The target was a zinc ribbon domain-containing protein from Bacillota.

Target sequence: MWCRNCNIETNEEMCPVCGDSTIEDLPIEIYWCNQCNTPIIQMVNQMDKGICPICGKKTKYLSKDLRPVFPEERLLLEILLNKKINEFITSSVWAVNNRYYIDGKSISIPSKMFQMADIDVIRERLEKHKKYNSYEYFDKHIETFTKANRGRLNYLKEESFEFVKKTASKFEEEKLVHRIINNWPN

Starting nanobody, numbered sequentially: EVQLQASGGGFVQPGGSLRLSCAASGYIESIHAIGWFRQAPGKEREFVSAISWSRSGRTYYADSVKGRFTISRDNSKNTVYLQMNSLRAEDTATYYCAPIAPLYLDDDEEYYRYWGQGTQVTVSS

This is the structural model for those sequences.
Amino acid sequence: MWCRNCNIETNEEMCPVCGDSTIEDLPIEIYWCNQCNTPIIQMVNQMDKGICPICGKKTKYLSKDLRPVFPEERLLLEILLNKKINEFITSSVWAVNNRYYIDGKSISIPSKMFQMADIDVIRERLEKHKKYNSYEYFDKHIETFTKANRGRLNYLKEESFEFVKKTASKFEEEKLVHRIINNWPN
Amino acid sequence: EVQLQASGGGFVQPGGSLRLSCAASGYIESIHAIGWFRQAPGKEREFVSAISWSRSGRTYYADSVKGRFTISRDNSKNTVYLQMNSLRAEDTATYYCAPIAPLYLDDDEEYYRYWGQGTQVTVSS
Repeated sequence: MWCRNCNIETNEEMCPVCGDSTIEDLPIEIYWCNQCNTPIIQMVNQMDKGICPICGKKTKYLSKDLRPVFPEERLLLEILLNKKINEFITSSVWAVNNRYYIDGKSISIPSKMFQMADIDVIRERLEKHKKYNSYEYFDKHIETFTKANRGRLNYLKEESFEFVKKTASKFEEEKLVHRIINNWPN
Repeated sequence: EVQLQASGGGFVQPGGSLRLSCAASGYIESIHAIGWFRQAPGKEREFVSAISWSRSGRTYYADSVKGRFTISRDNSKNTVYLQMNSLRAEDTATYYCAPIAPLYLDDDEEYYRYWGQGTQVTVSS
């Protein structure tokens, strides 16, 4: 399911962010190119799916949709993973629903024996370190993605102006924190 | 990045007490919580207790040890303690301390390194 207003994928018939009705998925598939370290958009009916149009190497199917992960959300992921702040500052970070990918590696949810989260630790770390965020590498990864997918992005924009007017994803730190916390296993 | 060293195991009679220590060093500002886990031969590793690194120091216990075990920490020494009272034969296991995170990367080899050798606790007549 797809929320046209928030430009996000969800399993819900109603968007968890804005409350609008969701629609069926877009007619695209997303692949991962390890060599280019970026997602590759392919149309569902495309003949040469699974080959990167930039480097010619094989790609792996990832999802039917995805979104970039902004530096503020990357910081939260580092905190949740017990990693050093900015450990992934140069990484290509993307998400589909509640699944995250860091340089093409997915994030595992801990087994039953590790289902502990203390919101106070998360908030203390987030407040302490949020001023060290930088958009430099994020912007470079968005540029790489855009260049690798320029034809498909232009086609999607031309086919549906409504999809494009929502692509200016509004980042609000409060909404980001609520989104991560609400998707917590417990 | 973070190193954890468990110690304080030993032999004890039923009803006795032991105190385990978990010394943390390295990049400790990444720690969300520290937990104790145990594994008896032929059994799966199970959760025992955890303490959060927040100012409140919230604690967690498995039902099987609640009321008998107490977890605490000494921030001046970056050490977590597990006070085990009223020990029973079924508490016999190798005890491990490990960092707890809400999320883990697939194939994160550093996570597995923290489990170390553990410390043996044997409760026998």

All structures and binding outcomes here were computed rather than measured.

The first candidate changed the binder's CDR3: Leu103 to Ala, Leu105 to Phe and Tyr111 to Ile. Leu103 had rested against target Leu80, Leu81, Ile107 and Ile109, and Leu105 against target Leu81, Phe88 and Ile102; Tyr111 had no steady partner. With these mutations in place, predicted binding was stronger, and this became the baseline. Phe105 additionally reached target Lys105 and Ile107, while Ala103 gave up Ile107 but kept its backbone hydrogen bond to target Leu80. The ring may have filled this hydrophobic patch better, though no mutation was tested alone.

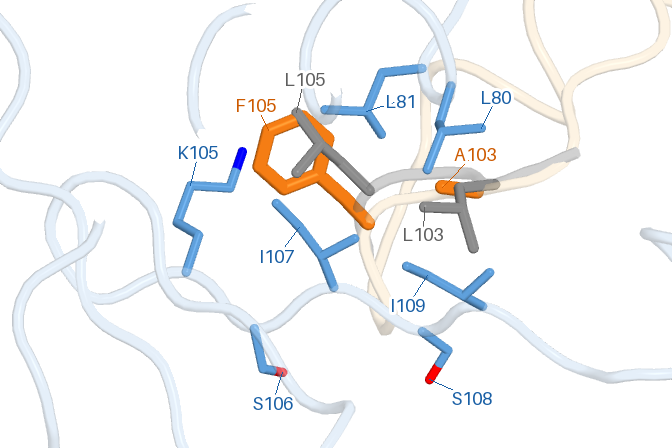
Leu103 to Ala and Leu105 to Phe near target Leu81 and Ile107, with old side chains gray, new ones orange and target residues blue. In every panel, a dashed line is a polar contact in that particular model; the text counts only contacts that most of the models share.

Next came Ser52 to Thr in CDR2, with Phe105 to Val. Ser52 had hydrogen-bonded to target Asp118, and Phe105 had covered the hydrophobic patch. The model suggested that the pair left affinity lower, so the baseline stood. Thr52 lost the hydrogen bond, and Val105 no longer reached target Leu81, Phe88 or Ile102. Either loss could have been responsible.

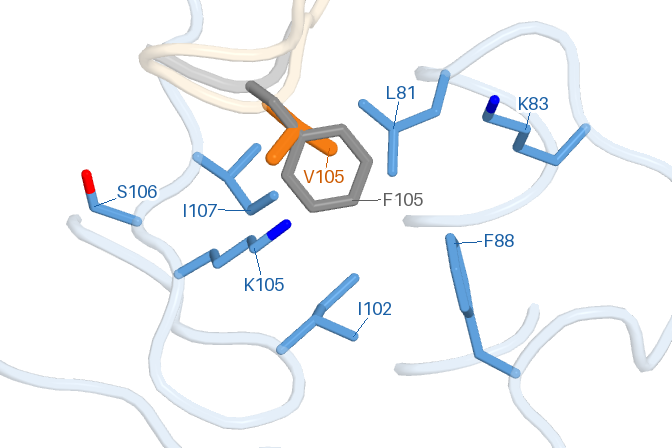
Phe105 to Val beside target Leu81, Phe88 and Ile102.

The third candidate combined Ile31 to Leu, Ser54 to Glu and Phe105 to Thr. Ile31, in CDR1, had only grazed the target, whereas Ser54 had hydrogen-bonded to target Asp118 beside Asp120. This variant was predicted to lose much affinity and could not be placed confidently. A carboxylate near two aspartates and a small polar residue on the hydrophobic patch were both plausible liabilities.

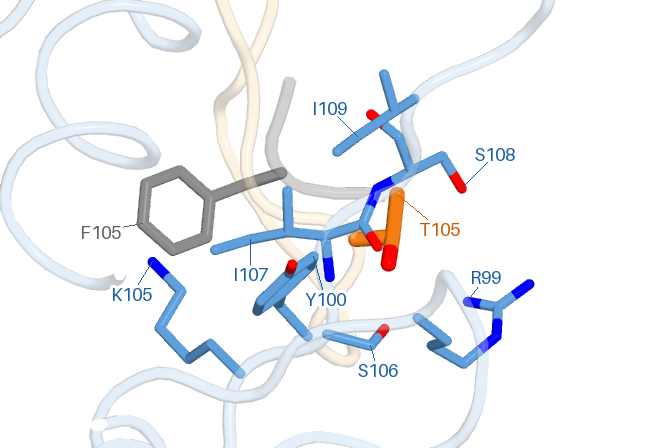
Phe105 to Thr, laid onto the earlier pose, near target Lys105 and Ile107.

His32 to Lys was paired with Arg58 to Ala. His32, in CDR1, had hydrogen-bonded to target Ile79 and Asn82 and leaned on Val121; Arg58, in CDR2, had brushed target Asp118. Against the baseline, the computed outcome was a loss. Ala58 had no steady partner, and Lys32 gave up the histidine's contacts to sit near target Arg125, where the like charges probably repelled.

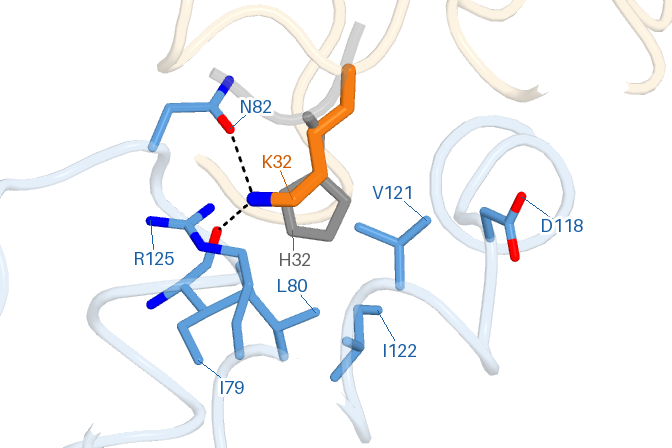
His32 to Lys among target Ile79, Asn82 and Arg125.

Consider Tyr104 to Thr, in CDR3, where the tyrosine had lain against target Ser108 and Pro110. Predicted affinity was raised, and the mutation was carried forward. Thr104 kept the backbone pairing with target Ser108 and touched Ser111, while binder His32 moved its contacts toward target Asp118 and binder Ile100 met target Phe114. The smaller side chain may have let the surrounding loops settle better.

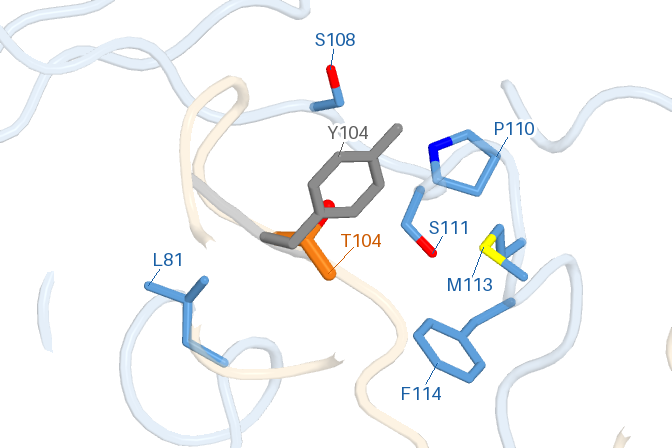
Tyr104 to Thr beside target Ser108, Pro110 and Ser111.

The sixth candidate carried Arg58 to Lys and Asp106 to Ser. Arg58 still only brushed target Asp118; Asp106 had formed a salt bridge with target Arg99 and hydrogen bonds with the target strand at Ser106 and Ser108. With both in place, modelled binding was stronger, and the pair joined the baseline. Lys58 formed a salt bridge with target Asp118, and the new serine held the strand despite losing Arg99. The exchange of salt bridges may have helped, but the two contributions were not separated.

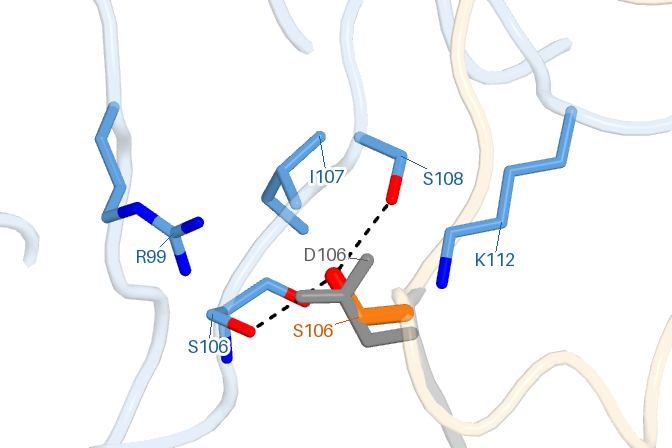
Binder Asp106 to Ser near target Arg99, Ser106 and Ser108.

Ala33 to Arg, Lys58 to Pro and Ala101 to Gln followed. Ala33 had touched target Met116, Lys58 had paired with target Asp118, and Ala101 had nestled against target Leu81 and Asn82. The model put affinity far lower than before. Arg33 took over the salt bridge, but the binder shifted, Gln101 made only glancing contact, and binder Ser30 lost target Asn82. The long side chains possibly did not fit where alanines had.

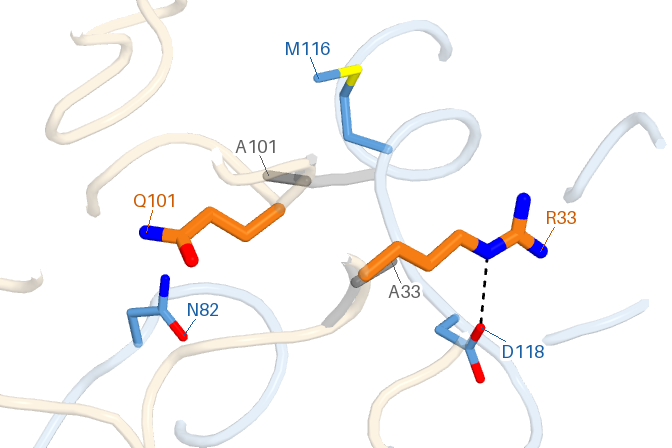
Ala101 to Gln and Ala33 to Arg near target Asn82, Met116 and Asp118, with the old binder laid onto the new pose.

His32 to Met was tried alone. The histidine now lay among target Ala117, Asp118, Val121 and Ile122, hydrogen-bonding to the Asp118 backbone. The variant was expected to lose a great deal of affinity. Met32 packed against target Ile79, Val121 and Ile122 but made no hydrogen bonds, suggesting that hydrophobic contact alone could not replace the polar ring.

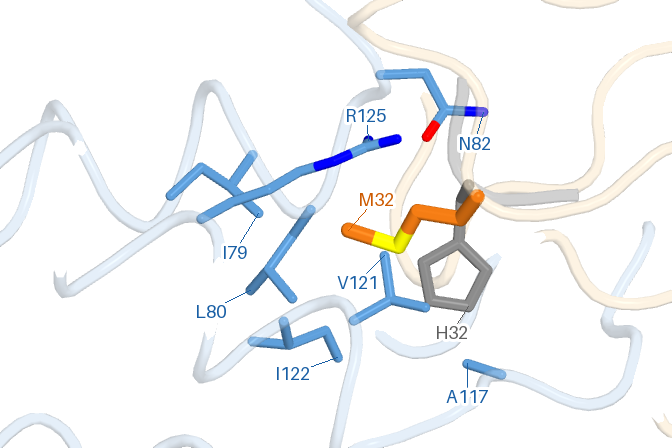
His32 to Met among target Ile79, Val121 and Ile122.

The ninth candidate brought Ile31 to Val, Ser52 to Glu and Lys58 to Tyr. Ile31 had been peripheral, while Ser52 and Lys58 had both held target Asp118. The predicted outcome was a large loss against the baseline, with no reliable binding pose. Removing the aspartate's positive partner while placing another acid beside it was a likely cause.

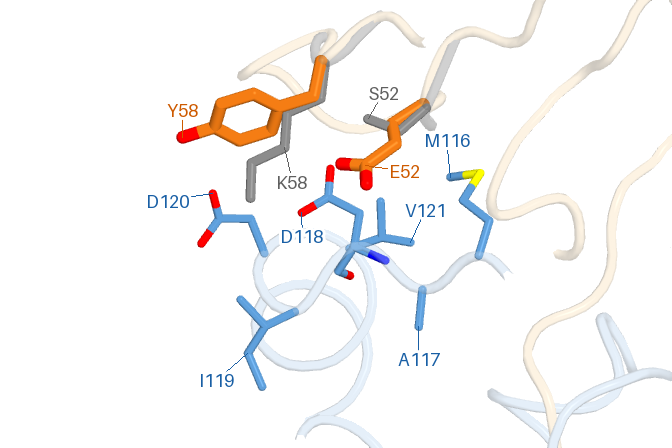
Ser52 to Glu and Lys58 to Tyr, laid onto the earlier pose, near target Asp118 and Asp120.

Take Ile111 to Lys, at a CDR3 residue that by now rested on target Met113. Relative to the baseline, computed affinity was sharply lowered. Lys111 found no steady partner, and binder Ile100 lost target Phe114. A charged side chain probably disrupted this small hydrophobic cluster.

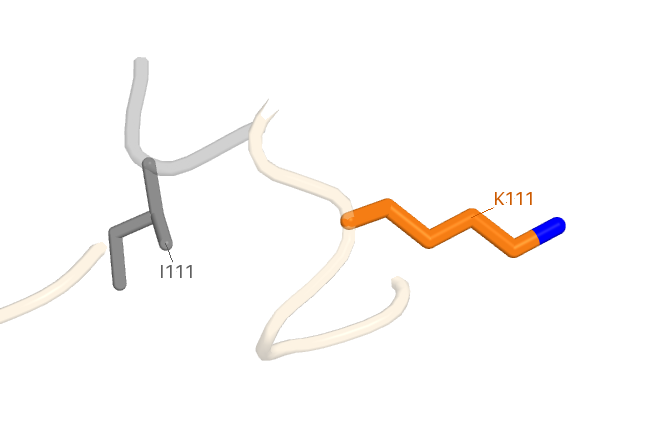
Ile111 to Lys, with the old binder laid onto the new pose and no target residue near enough to draw.

Tyr27 to Glu, Ser52 to Asn and Ala101 to Val came together. Tyr27 had leaned on target Lys84, Ser52 had bonded to target Asp118, and Ala101 had touched target Leu81 and Asn82. With these in place, predicted binding was much weaker. Val101 kept its neighbours, but Glu27 formed no salt bridge with the lysine, Asn52 lost the aspartate, and CDR1 lost hydrogen bonds to target Asn82 and Arg125. The damage seemed to be spread over several sites.

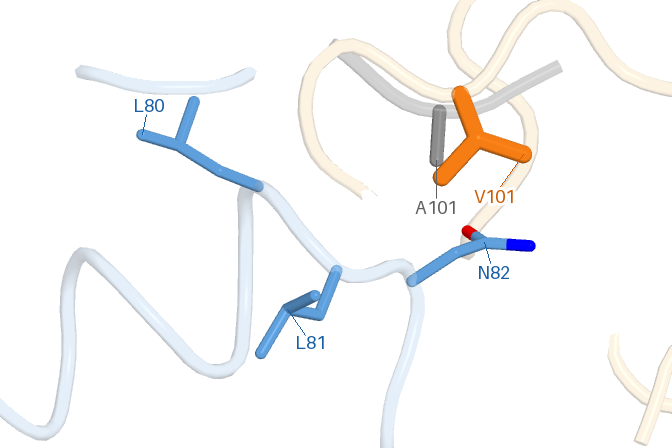
Ala101 to Val beside target Leu80, Leu81 and Asn82.

The twelfth candidate changed Thr104 to Lys, where the threonine's backbone had paired with target Ser108. The model suggested that this left affinity lower. The pairing survived, but binder Pro102 lost target Ser111 and Trp184, and binder Ile100 lost target Phe114. The lysine's own contacts did not explain the result; it may have disturbed the loop.

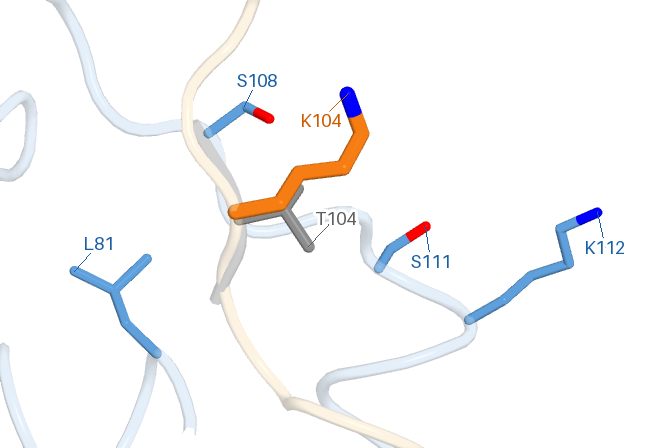
Thr104 to Lys near target Ser108, Ser111 and Lys112.

Ala101 to Gly, Thr104 to Val and Ile111 to Leu all altered CDR3. Ala101 had touched target Leu81 and Asn82, Thr104 target Ser108, and Ile111 target Met113. The variant was predicted to lose affinity heavily. The binder shifted, with Val104 leaving the strand for target Met113, Met116 and Ala117, and Leu111 moving to target Met116. Together, these modest mutations apparently put the loop out of register.

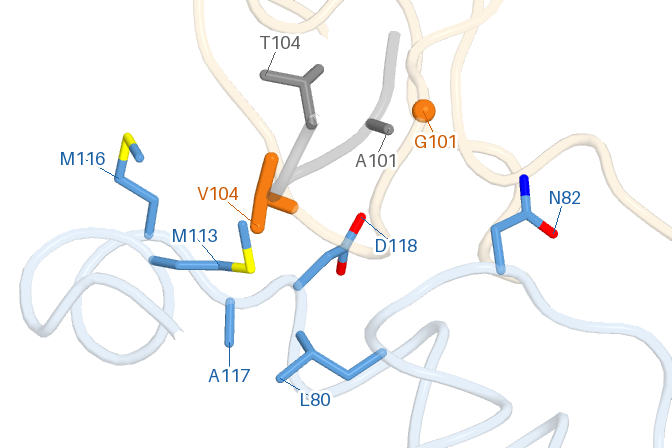
Thr104 to Val and Ala101 to Gly near target Asn82, Met113 and Met116, with the old binder laid onto the new pose.

Ile31 to Glu was then combined with Pro102 to Val. Ile31 had skimmed target Asn82 and Val121; Pro102 had fitted against target Leu80, Ala117 and Trp184, with a backbone bond to Ser111. Compared with the baseline, the modelled outcome was a large loss, and no dependable pose emerged. Losing proline's rigidity could have loosened CDR3, though the added charge may also have mattered.

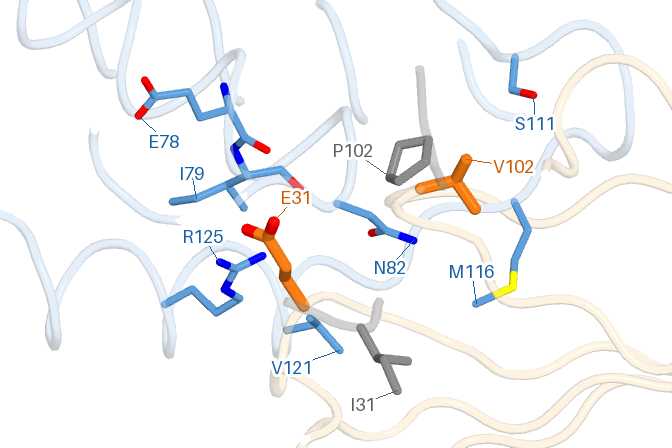
Pro102 to Val and Ile31 to Glu, laid onto the earlier pose, near target Asn82, Ser111 and Val121.

Consider next His32 to Leu, Ala103 to Leu and Phe105 to Gly. His32 had bonded to the backbone of target Asp118, and the other two had covered the patch around target Leu81. Predicted affinity was greatly lowered, and the binder's placement became uncertain. Leucine at 103 had been accommodated in the starting design, so losing the two rings seemed the likelier cause.

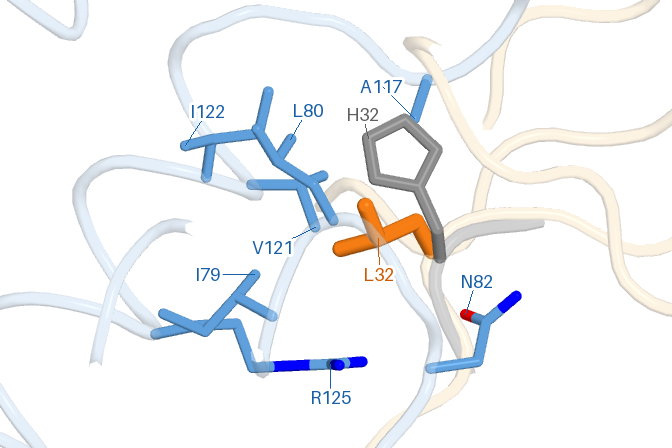
His32 to Leu among target Asn82, Val121 and Ile122.

The sixteenth candidate carried Ser52 to His and Phe105 to Tyr, replacing a hydrogen-bond partner of target Asp118 and the ring against target Leu81, Phe88 and Ile102. With both in place, computed binding was much weaker. Tyr105 lost those three contacts, perhaps because its hydroxyl was costly to bury. His52 bonded to the backbone of target Met116 instead, and binder His32 lost target Asp118, so either mutation could have contributed.

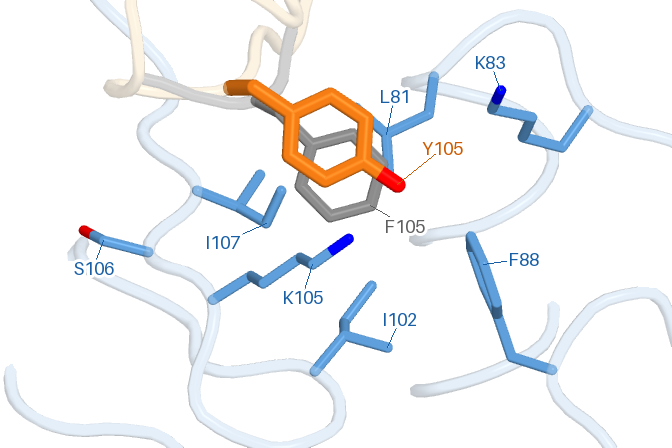
Phe105 to Tyr beside target Leu81, Phe88 and Ile102.

The best design was therefore the sixth candidate, predicted to bind far better than the start. It carried Arg58 to Lys, Leu103 to Ala, Tyr104 to Thr, Leu105 to Phe, Asp106 to Ser and Tyr111 to Ile.

Final sequence: EVQLQASGGGFVQPGGSLRLSCAASGYIESIHAIGWFRQAPGKEREFVSAISWSRSGKTYYADSVKGRFTISRDNSKNTVYLQMNSLRAEDTATYYCAPIAPATFSDDEEIYRYWGQGTQVTVSS

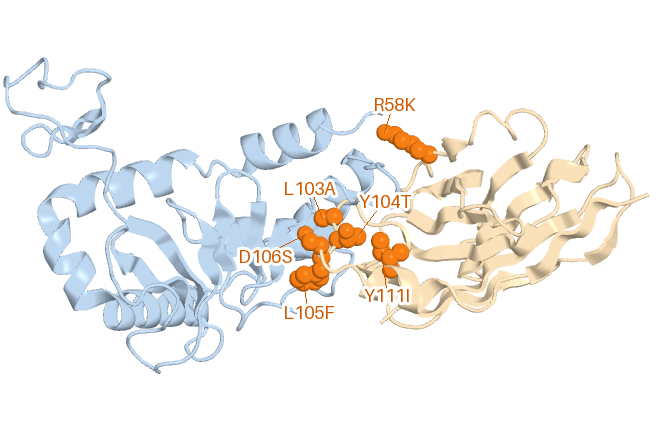
The final complex, target pale blue and binder pale orange, with side chains that differ from the start as orange spheres.

The predictions favored a CDR3 whose backbone paired with target Leu80, Ser106, Ser108 and Ser111, using compact binder residues: Ala101, Pro102, Ala103, Thr104 and Ser106. They favored nonpolar side chains on the hydrophobic surfaces, with Phe105 against target Leu81, Phe88 and Ile102, and Ile111 against target Met113. Around target Asp118 they preferred hydrogen-bond donors and a positive charge, supplied by binder His32, Ser52, Ser54 and Lys58.

Single mutations argued against lysine at binder positions 104 and 111 and methionine at 32. Combined mutations argued, less directly, against acids near target Asp118, anything larger than serine at binder position 52, and small or hydroxyl-bearing side chains at 105.